Reading a Nanobody Interface, One Mutation at a Time

The target is a hemolysin-type calcium-binding protein from Pseudomonadota (the sequence may be one domain of it), and the binder is a nanobody. Residues are numbered sequentially along each chain as shown.

Target sequence: MGGNVDRITDFGVADDVILLDSRIFEGLVGEGVLSFGAFHKSSTGTAQDASDRIIYDTDGGTLSYDADGAGQTDAIRFARLDPGLRLTAEDFYIV

Starting nanobody, the first baseline: QVQLVESGGGLVQAGGSLRLSCAASGRSISTYNAGWFRQAPGKEREFVAVVSSDGGRTDYAHSVKGRFTISRDNAKNTVYLQMNSLKPEDTAVYYCAVAEGYSHFLLAFYWGQGTQVTVSS

Every structure and every verdict on binding below is computed, read from how a structure prediction model scores the interface; none has been measured.

1. What happens when two residues of the CDR3 loop change together, Phe105→Tyr and Leu107→Ile?
Prediction: the variant is expected to be a weaker binder than the baseline, which stays as it was. In the baseline, Phe105 sits against target residues Ile8, Ile18, Phe78 and Ala79, while Leu107 lies against target Phe11 and Asp16. The model places neither new side chain reliably. Tyrosine's polar hydroxyl may suit that nonpolar patch poorly, but the pair cannot be separated.

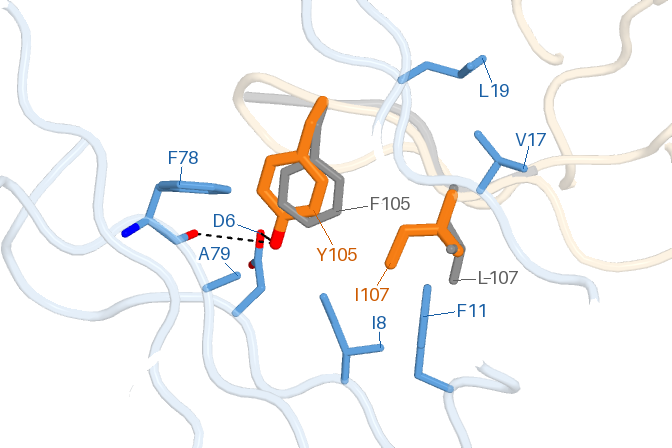
Phe105→Tyr and Leu107→Ile, with the old side chains in gray, the new ones in orange and target residues including Ile8, Phe11, Phe78 and Ala79 in blue. Throughout, dashed lines are the polar contacts of just the one model drawn; the text follows the consensus of the predictions, so the two can differ.

2. What if neighboring CDR3 residues both become larger aromatics, Phe105→Trp and Leu106→Phe?
Prediction: predicted affinity is much lower, and the baseline is kept. Phe105 fills the nonpolar patch described above. Leu106 pairs backbone to backbone with target Leu19 and also rests its side chain on it. Neither replacement has a trustworthy position in the model. Extra size is a plausible problem at either site, though this variant cannot say which mutation matters more.

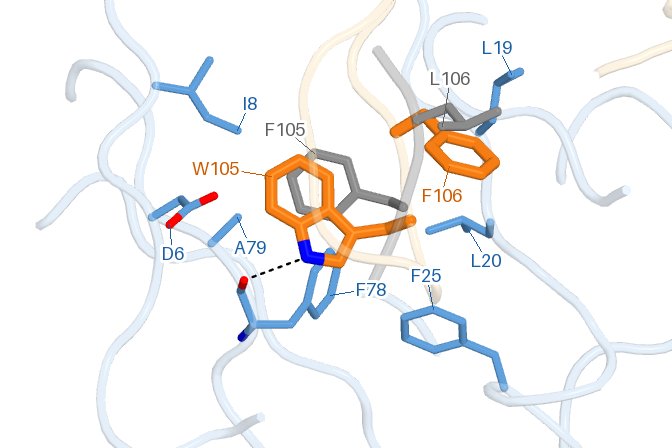
Phe105→Trp and Leu106→Phe, shown with target residues including Ile8, Leu19, Phe78 and Ala79.

3. What do Tyr102→Asn and His104→Trp do together in CDR3?
Prediction: the variant scores below the baseline, which is unchanged. Tyr102 lies against target Asp6 and Ile8. The side chain of His104 hydrogen-bonds to the backbone of target Met1 and touches Met1 and Phe25. The new contacts cannot be read with confidence. Asparagine is smaller and lacks an aromatic ring, so it may cover Ile8 less well, but the tryptophan could equally be responsible.

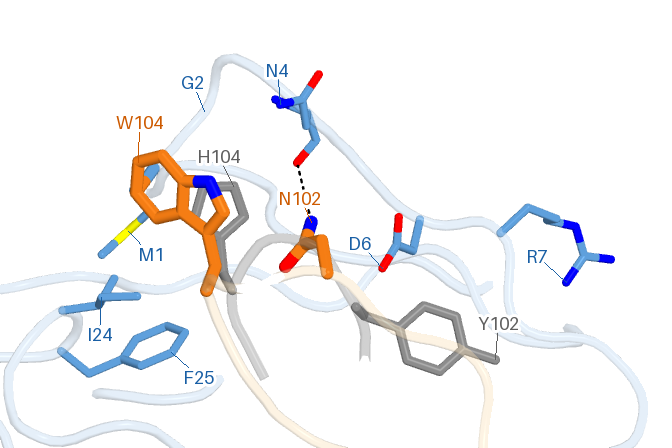
Tyr102→Asn and His104→Trp, shown with target residues including Met1, Asp6 and Phe25.

4. What follows from Phe109→Pro, near the end of CDR3?
Prediction: the modelled interface deteriorates sharply, so the baseline keeps Phe109. That phenylalanine makes only slight contact with target Asp16, and the proline has no dependable placement. So little contact was at stake that the contacts do not explain so large a drop.

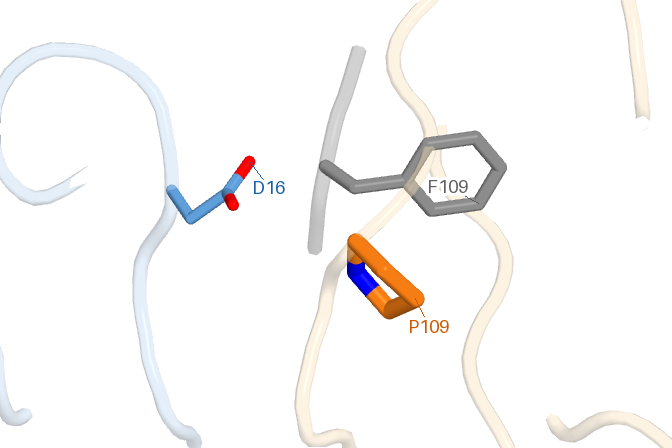
Phe109→Pro, shown with target residue Asp16.

5. Can Tyr102→Trp and Phe105→Leu, both in CDR3, be made together?
Prediction: the pair is computed to be strongly unfavorable, and the baseline does not move. Tyr102 covers target Asp6 and Ile8; Phe105 covers Ile8, Ile18, Phe78 and Ala79. Neither new side chain is placed with confidence. Leucine is nonpolar like phenylalanine but smaller and without a ring, so it may fill the patch less completely. The tryptophan's share remains unknown.

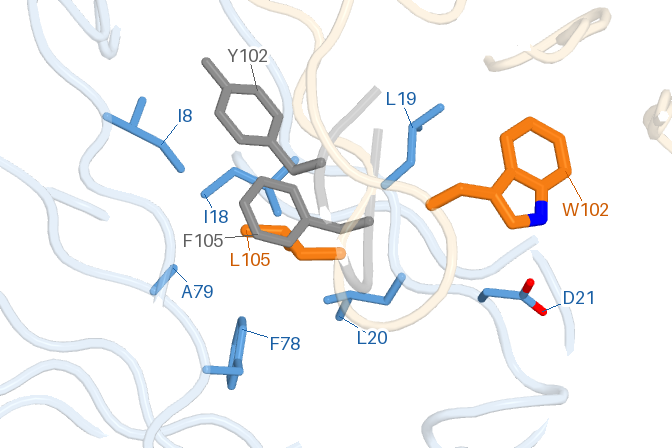
Tyr102→Trp and Phe105→Leu, shown with target residues including Ile8, Ile18, Phe78 and Ala79.

6. What does a long, positively charged side chain do at Ser103→Arg, in the middle of CDR3?
Prediction: predicted affinity is essentially unchanged, and the baseline retains Ser103. The serine hydrogen-bonds to target Asp6 through both its backbone and its side chain. The arginine keeps the backbone bond, forms a salt bridge with Asp6 and adds a side-chain hydrogen bond to the backbone of target Asn4. Its charge suits the acidic Asp6, yet the serine's smaller set of contacts appears to serve about as well.

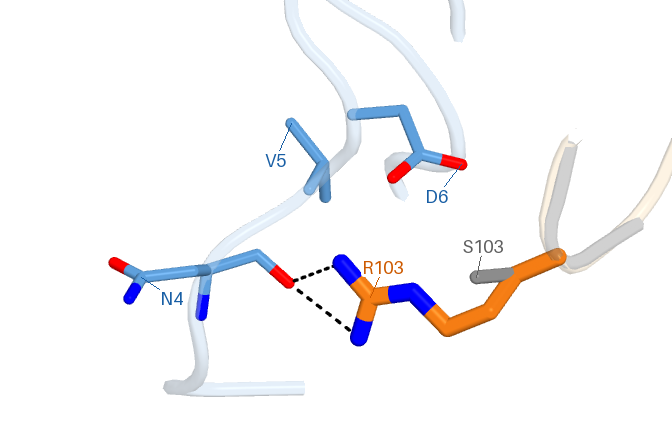
Ser103→Arg, shown with target residues Asn4, Val5 and Asp6.

7. What happens with Tyr102→Thr and Ala108→Glu, two CDR3 mutations made at once?
Prediction: the variant is expected to be a far weaker binder, so the baseline stands. Tyr102 rests on target Asp6 and Ile8, while Ala108 pairs backbone to backbone with target Val17. The model gives no reliable position for either replacement. A charged glutamate beside nonpolar Val17 looks unsuitable, and threonine offers less surface than tyrosine; the two effects cannot be told apart.

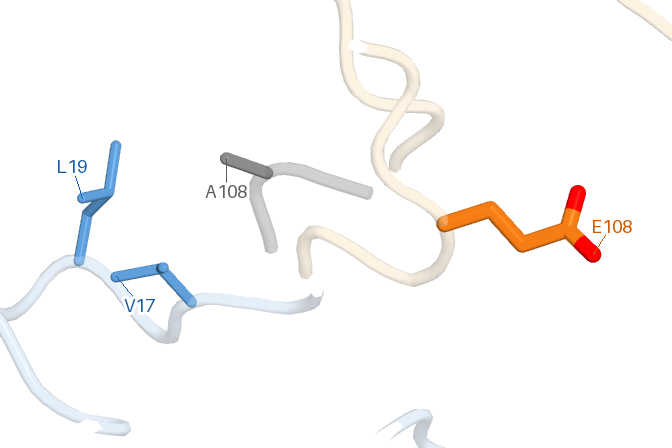
Tyr102→Thr and Ala108→Glu: a close-up of the glutamate, with the variant laid onto the earlier design's pose, and target residues Val17 and Leu19.

8. Is a nonpolar side chain without a ring enough at Phe105→Ile?
Prediction: no, the variant scores below the baseline, and Phe105 stays. This mutation is made alone, so the loss belongs to it. The phenylalanine contacts target Ile8, Ile18, Phe78 and Ala79, whereas the isoleucine's contacts are not confidently modelled. Isoleucine is just as nonpolar but smaller, which suggests that the patch favors the size of an aromatic ring as well as its greasiness.

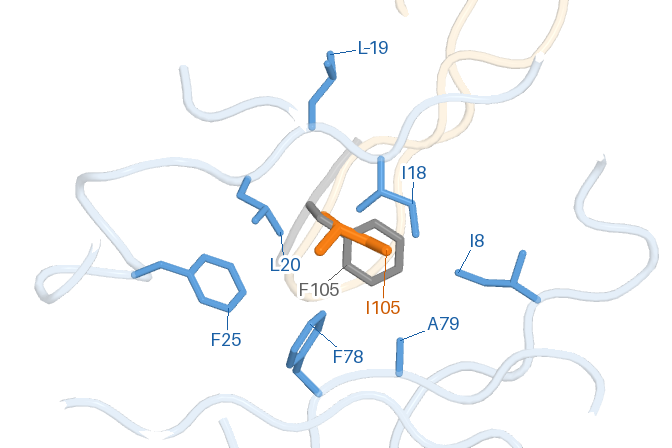
Phe105→Ile, shown with target residues including Ile8, Ile18, Phe78 and Ala79.

9. What does Phe109→Lys do at the CDR3 position that lies near target Asp16?
Prediction: the modelled interface improves, and this variant becomes the new baseline, carrying Lys109. The phenylalanine only grazed Asp16. The lysine forms salt bridges with target Asp10 and Asp16, and its side chain hydrogen-bonds to the backbone of Asp10. Elsewhere, the binder's Phe37 now also touches target Tyr93, and Leu107 reaches target Ile8. The likely reason is charge: a positive side chain meets two acidic ones.

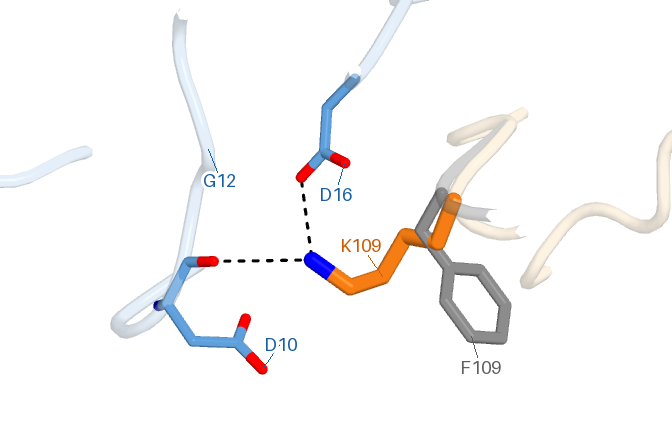
Phe109→Lys, shown with target residues Asp10, Gly12 and Asp16.

10. What if the CDR3 side chain at position 107 is removed by Leu107→Gly?
Prediction: predicted affinity is far lower, and the baseline keeps Leu107. In the current baseline that leucine lies against target Ile8, Phe11 and Asp16. Glycine has no side chain to offer, and the model does not settle on a pose for it. Loss of nonpolar surface against Ile8 and Phe11 is the probable cause.

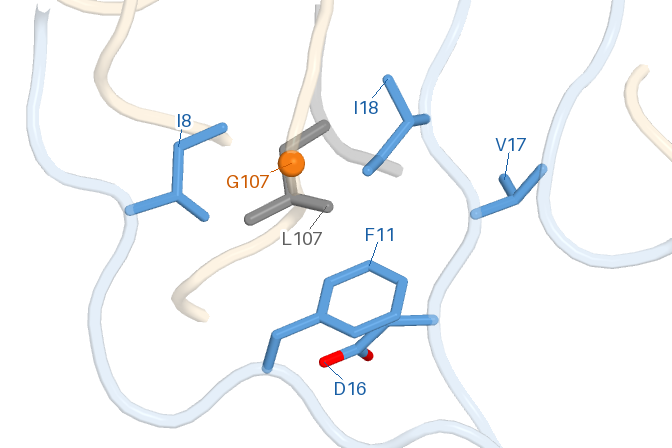
Leu107→Gly, shown with target residues including Ile8, Phe11 and Asp16.

11. What do Ala99→Met and Gly101→Lys do together, at two CDR3 positions with no lasting contact to the target?
Prediction: the pair is computed to be favorable, and both mutations join Lys109 in the new baseline. Met99 now rests on target Leu19, while Lys101 still has no steady contact. The side chain of His104 gains a hydrogen bond to the backbone of target Asn4, and Leu106 gives up its side-chain contact with Leu19. A larger nonpolar side chain beside Leu19 may help, but the pair was not split, so the lysine's part stays open.

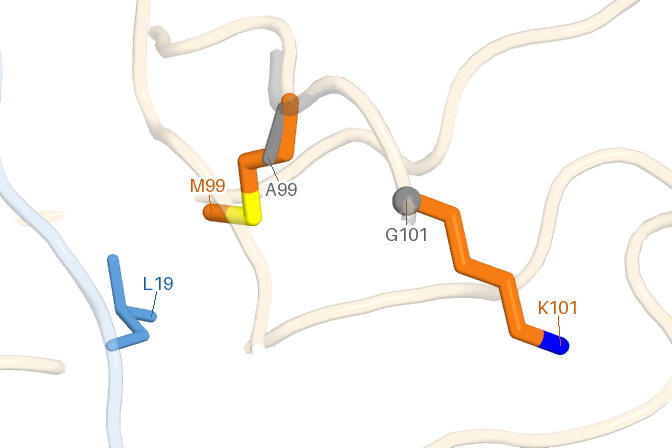
Ala99→Met and Gly101→Lys, shown with target residue Leu19.

12. Does a larger ring suit the middle of CDR3 at Leu106→Phe?
Prediction: the variant is expected to be a weaker binder than the baseline, which keeps Leu106. The backbone pairing with target Leu19 survives, and the phenylalanine even adds side-chain contact with Leu19. Meanwhile, neighboring Leu107 loses its contact with target Ile8. The added bulk may cost more around it than it earns.

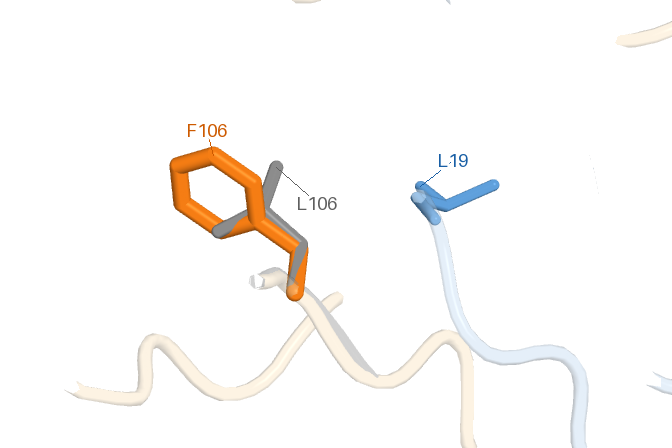
Leu106→Phe, shown with target residue Leu19.

13. Can a shorter, uncharged polar side chain do the job at Lys109→Asn?
Prediction: the modelled interface deteriorates greatly, and Lys109 remains in the baseline. The lysine's salt bridges with target Asp10 and Asp16 vanish, as does its bond to the backbone of Asp10; the asparagine has only a faint contact with Asp16. Further away, binder Asp59 loses its salt bridge with target Arg23, Phe37 leaves Tyr93, Leu107 leaves Asp16, and Glu44 comes near the like-charged target Glu90. One bond appears, from His62 to target Glu31. Missing positive charge is the simplest explanation.

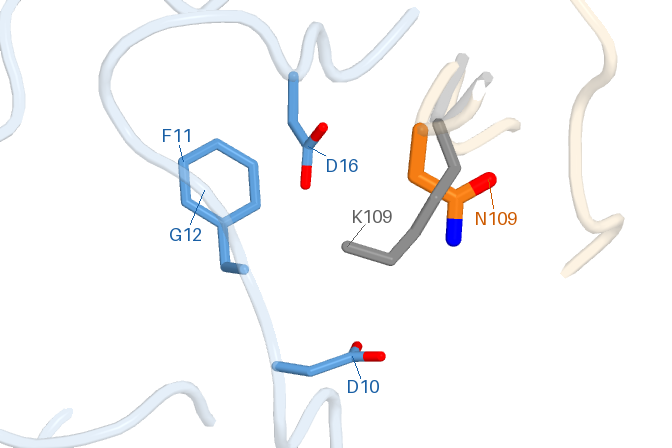
Lys109→Asn, shown with target residues Asp10, Phe11, Gly12 and Asp16.

14. What does one added hydroxyl do at Phe105→Tyr in CDR3?
Prediction: the variant scores below the baseline, so Phe105 stays. The tyrosine touches the same four target residues: Ile8, Ile18, Phe78 and Ala79. The side chain of His104 exchanges its bond to the backbone of target Asn4 for one to the backbone of Met1, and Leu106 regains contact with target Leu19. With the ring's contacts preserved, the polar hydroxyl in nonpolar surroundings is the likeliest cost.

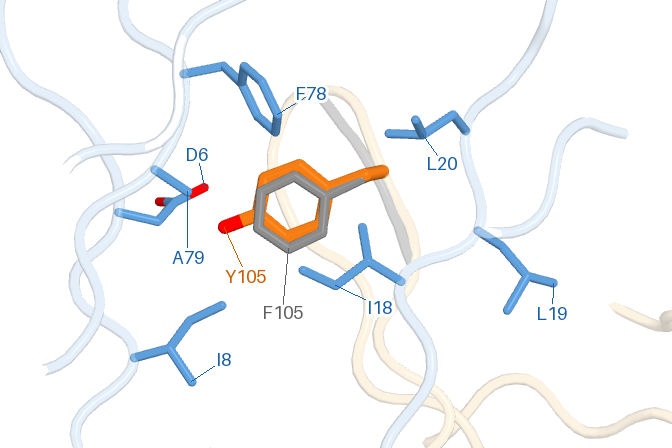
Phe105→Tyr, shown with target residues including Ile8, Ile18, Phe78 and Ala79.

15. What if Tyr102→Val and Leu107→Tyr are combined in CDR3?
Prediction: predicted affinity is much lower, and neither mutation enters the baseline. Tyr102 covers target Asp6 and Ile8, and Leu107 covers Ile8, Phe11 and Asp16. The new side chains have no settled positions in the model. Valine is smaller than tyrosine and has no ring, which may expose Ile8, but the blame cannot be divided between the two sites.

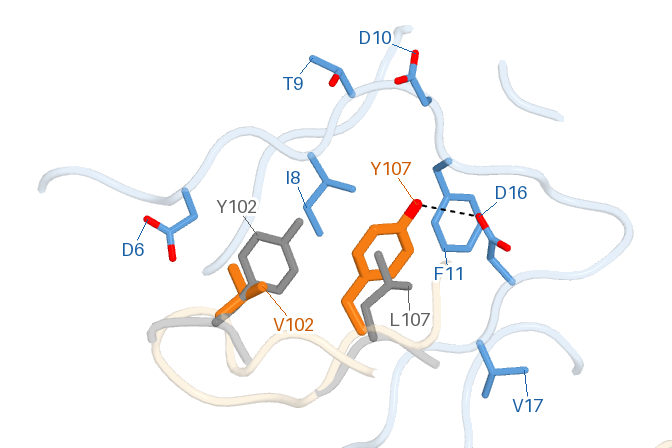
Tyr102→Val and Leu107→Tyr, shown with target residues including Asp6, Ile8, Phe11 and Asp16.

16. Does more aromatic surface help at Leu107→Trp?
Prediction: the mutation is computed to be strongly unfavorable, and the baseline keeps Leu107. Locally, the tryptophan looks richer: it touches target Ile8, Asp10, Phe11 and Asp16 and hydrogen-bonds to Asp16. Around it, binder Arg45 bonds to the backbone of target Asp15, Phe47 meets Leu19 and His104 touches Asn4. However, Lys109 and His104 lose their bonds to the backbones of Asp10 and Asn4, and Phe37 leaves Tyr93. The larger side chain may disturb better-placed neighbors.

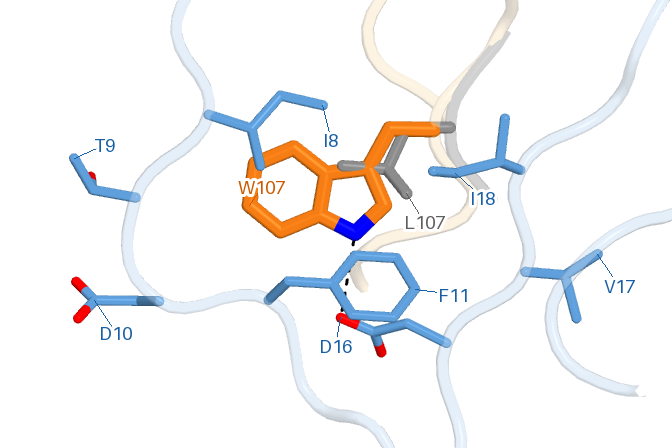
Leu107→Trp, shown with target residues including Ile8, Asp10, Phe11 and Asp16.

17. What about the largest aromatic side chain at Leu106→Trp?
Prediction: the variant is expected to be a far weaker binder, leaving the baseline as it is. The backbone pairing with target Leu19 is intact, and the tryptophan gains side-chain contact with that same residue. Nothing in the contacts accounts for the loss. Size is a reasonable suspect, since the smaller phenylalanine was also unfavorable here, though less severely.

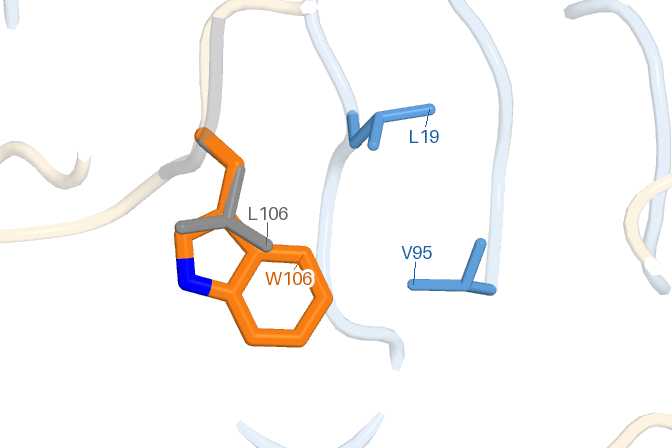
Leu106→Trp, shown with target residues Leu19 and Val95.

18. Could Tyr102→Arg and Leu107→Tyr work as a CDR3 pair?
Prediction: the variant scores far below the baseline, which does not change. Arg102 still touches target Asp6 but no longer Ile8. Tyr107 keeps the leucine's contacts with Ile8, Phe11 and Asp16 and adds a hydrogen bond to Asp16. Phe105 also reaches Asp6, and Ala108 touches Val17, while binder Asp59 loses its salt bridge with target Arg23. A charged side chain may be a poor partner for nonpolar Ile8, but the tyrosine may contribute too.

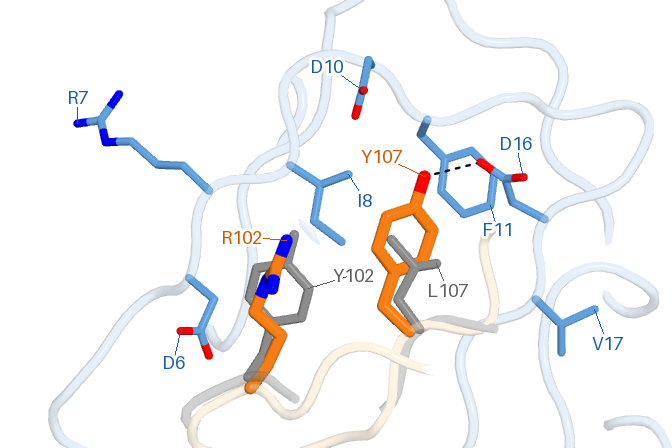
Tyr102→Arg and Leu107→Tyr, shown with target residues including Asp6, Ile8, Phe11 and Asp16.

19. Is there room for a larger nonpolar side chain at Ala108→Leu, late in CDR3?
Prediction: the modelled interface deteriorates, and Ala108 is kept. The backbone pairing with target Val17 persists, and the leucine touches Val17 and Leu19. Leu106 also gains contact with Leu19. In exchange, binder Phe37 and Met99 both lose Leu19, and Leu107 loses Asp16. The extra size seems to displace neighbors that were already well used.

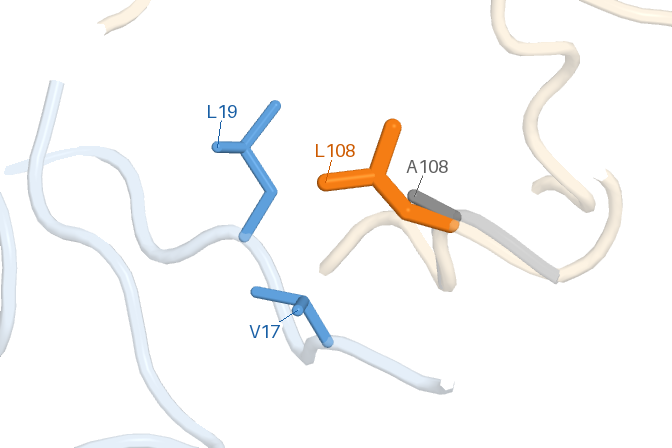
Ala108→Leu, shown with target residues Val17 and Leu19.

The best design overall is therefore the baseline carrying Ala99→Met, Gly101→Lys and Phe109→Lys. Its predicted affinity is far higher than that of the starting nanobody, and its modelled interface is confident.

Final sequence: QVQLVESGGGLVQAGGSLRLSCAASGRSISTYNAGWFRQAPGKEREFVAVVSSDGGRTDYAHSVKGRFTISRDNAKNTVYLQMNSLKPEDTAVYYCAVMEKYSHFLLAKYWGQGTQVTVSS

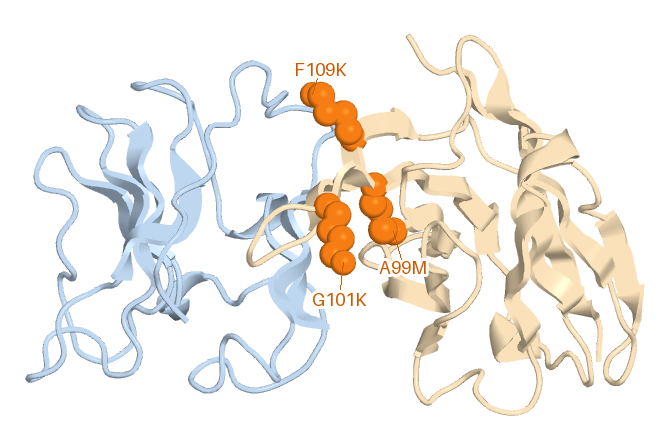
The whole final complex, with the target in pale blue, the binder in pale orange and the side chains that differ from the start as orange spheres.

What this target wants from a binder

The predictions favor a CDR3 that matches a nonpolar patch in its middle and acidic residues toward its end. Position 105 wants phenylalanine: the ring covers target Ile8, Ile18, Phe78 and Ala79, and both tyrosine and isoleucine are unfavorable there when tested alone. Position 109 wants a positive charge facing target Asp10 and Asp16. Lysine is favored over phenylalanine, while asparagine and proline are strongly disfavored, the proline for reasons the contacts leave unclear.

Leucine is the best choice tried at 106 and 107. Phenylalanine and, more severely, tryptophan are unfavorable at 106; glycine and tryptophan are strongly unfavorable at 107. Position 108 favors small alanine over leucine. Its backbone and that of Leu106 pair with the target, so side chains there need to leave their neighbors undisturbed.

Other lessons are less certain. Tyr102 was replaced only alongside other mutations, and every such pair lost, so keeping it is prudent rather than proven. The same caution applies to His104, tested once in a pair. At 103, serine and arginine come out about equal. Methionine at 99 and lysine at 101 help as a pair; only the methionine touches the target, at Leu19. Phe37, Phe47, Asp59 and Trp111 also contribute contacts but were never varied.

What to avoid, on these predictions, is a polar group in the nonpolar patch, the loss of positive charge at 109, and bulk at 106, 107 or 108. Several larger side chains gained contacts of their own and still lost overall, so a new contact is worth having only if its neighbors keep theirs.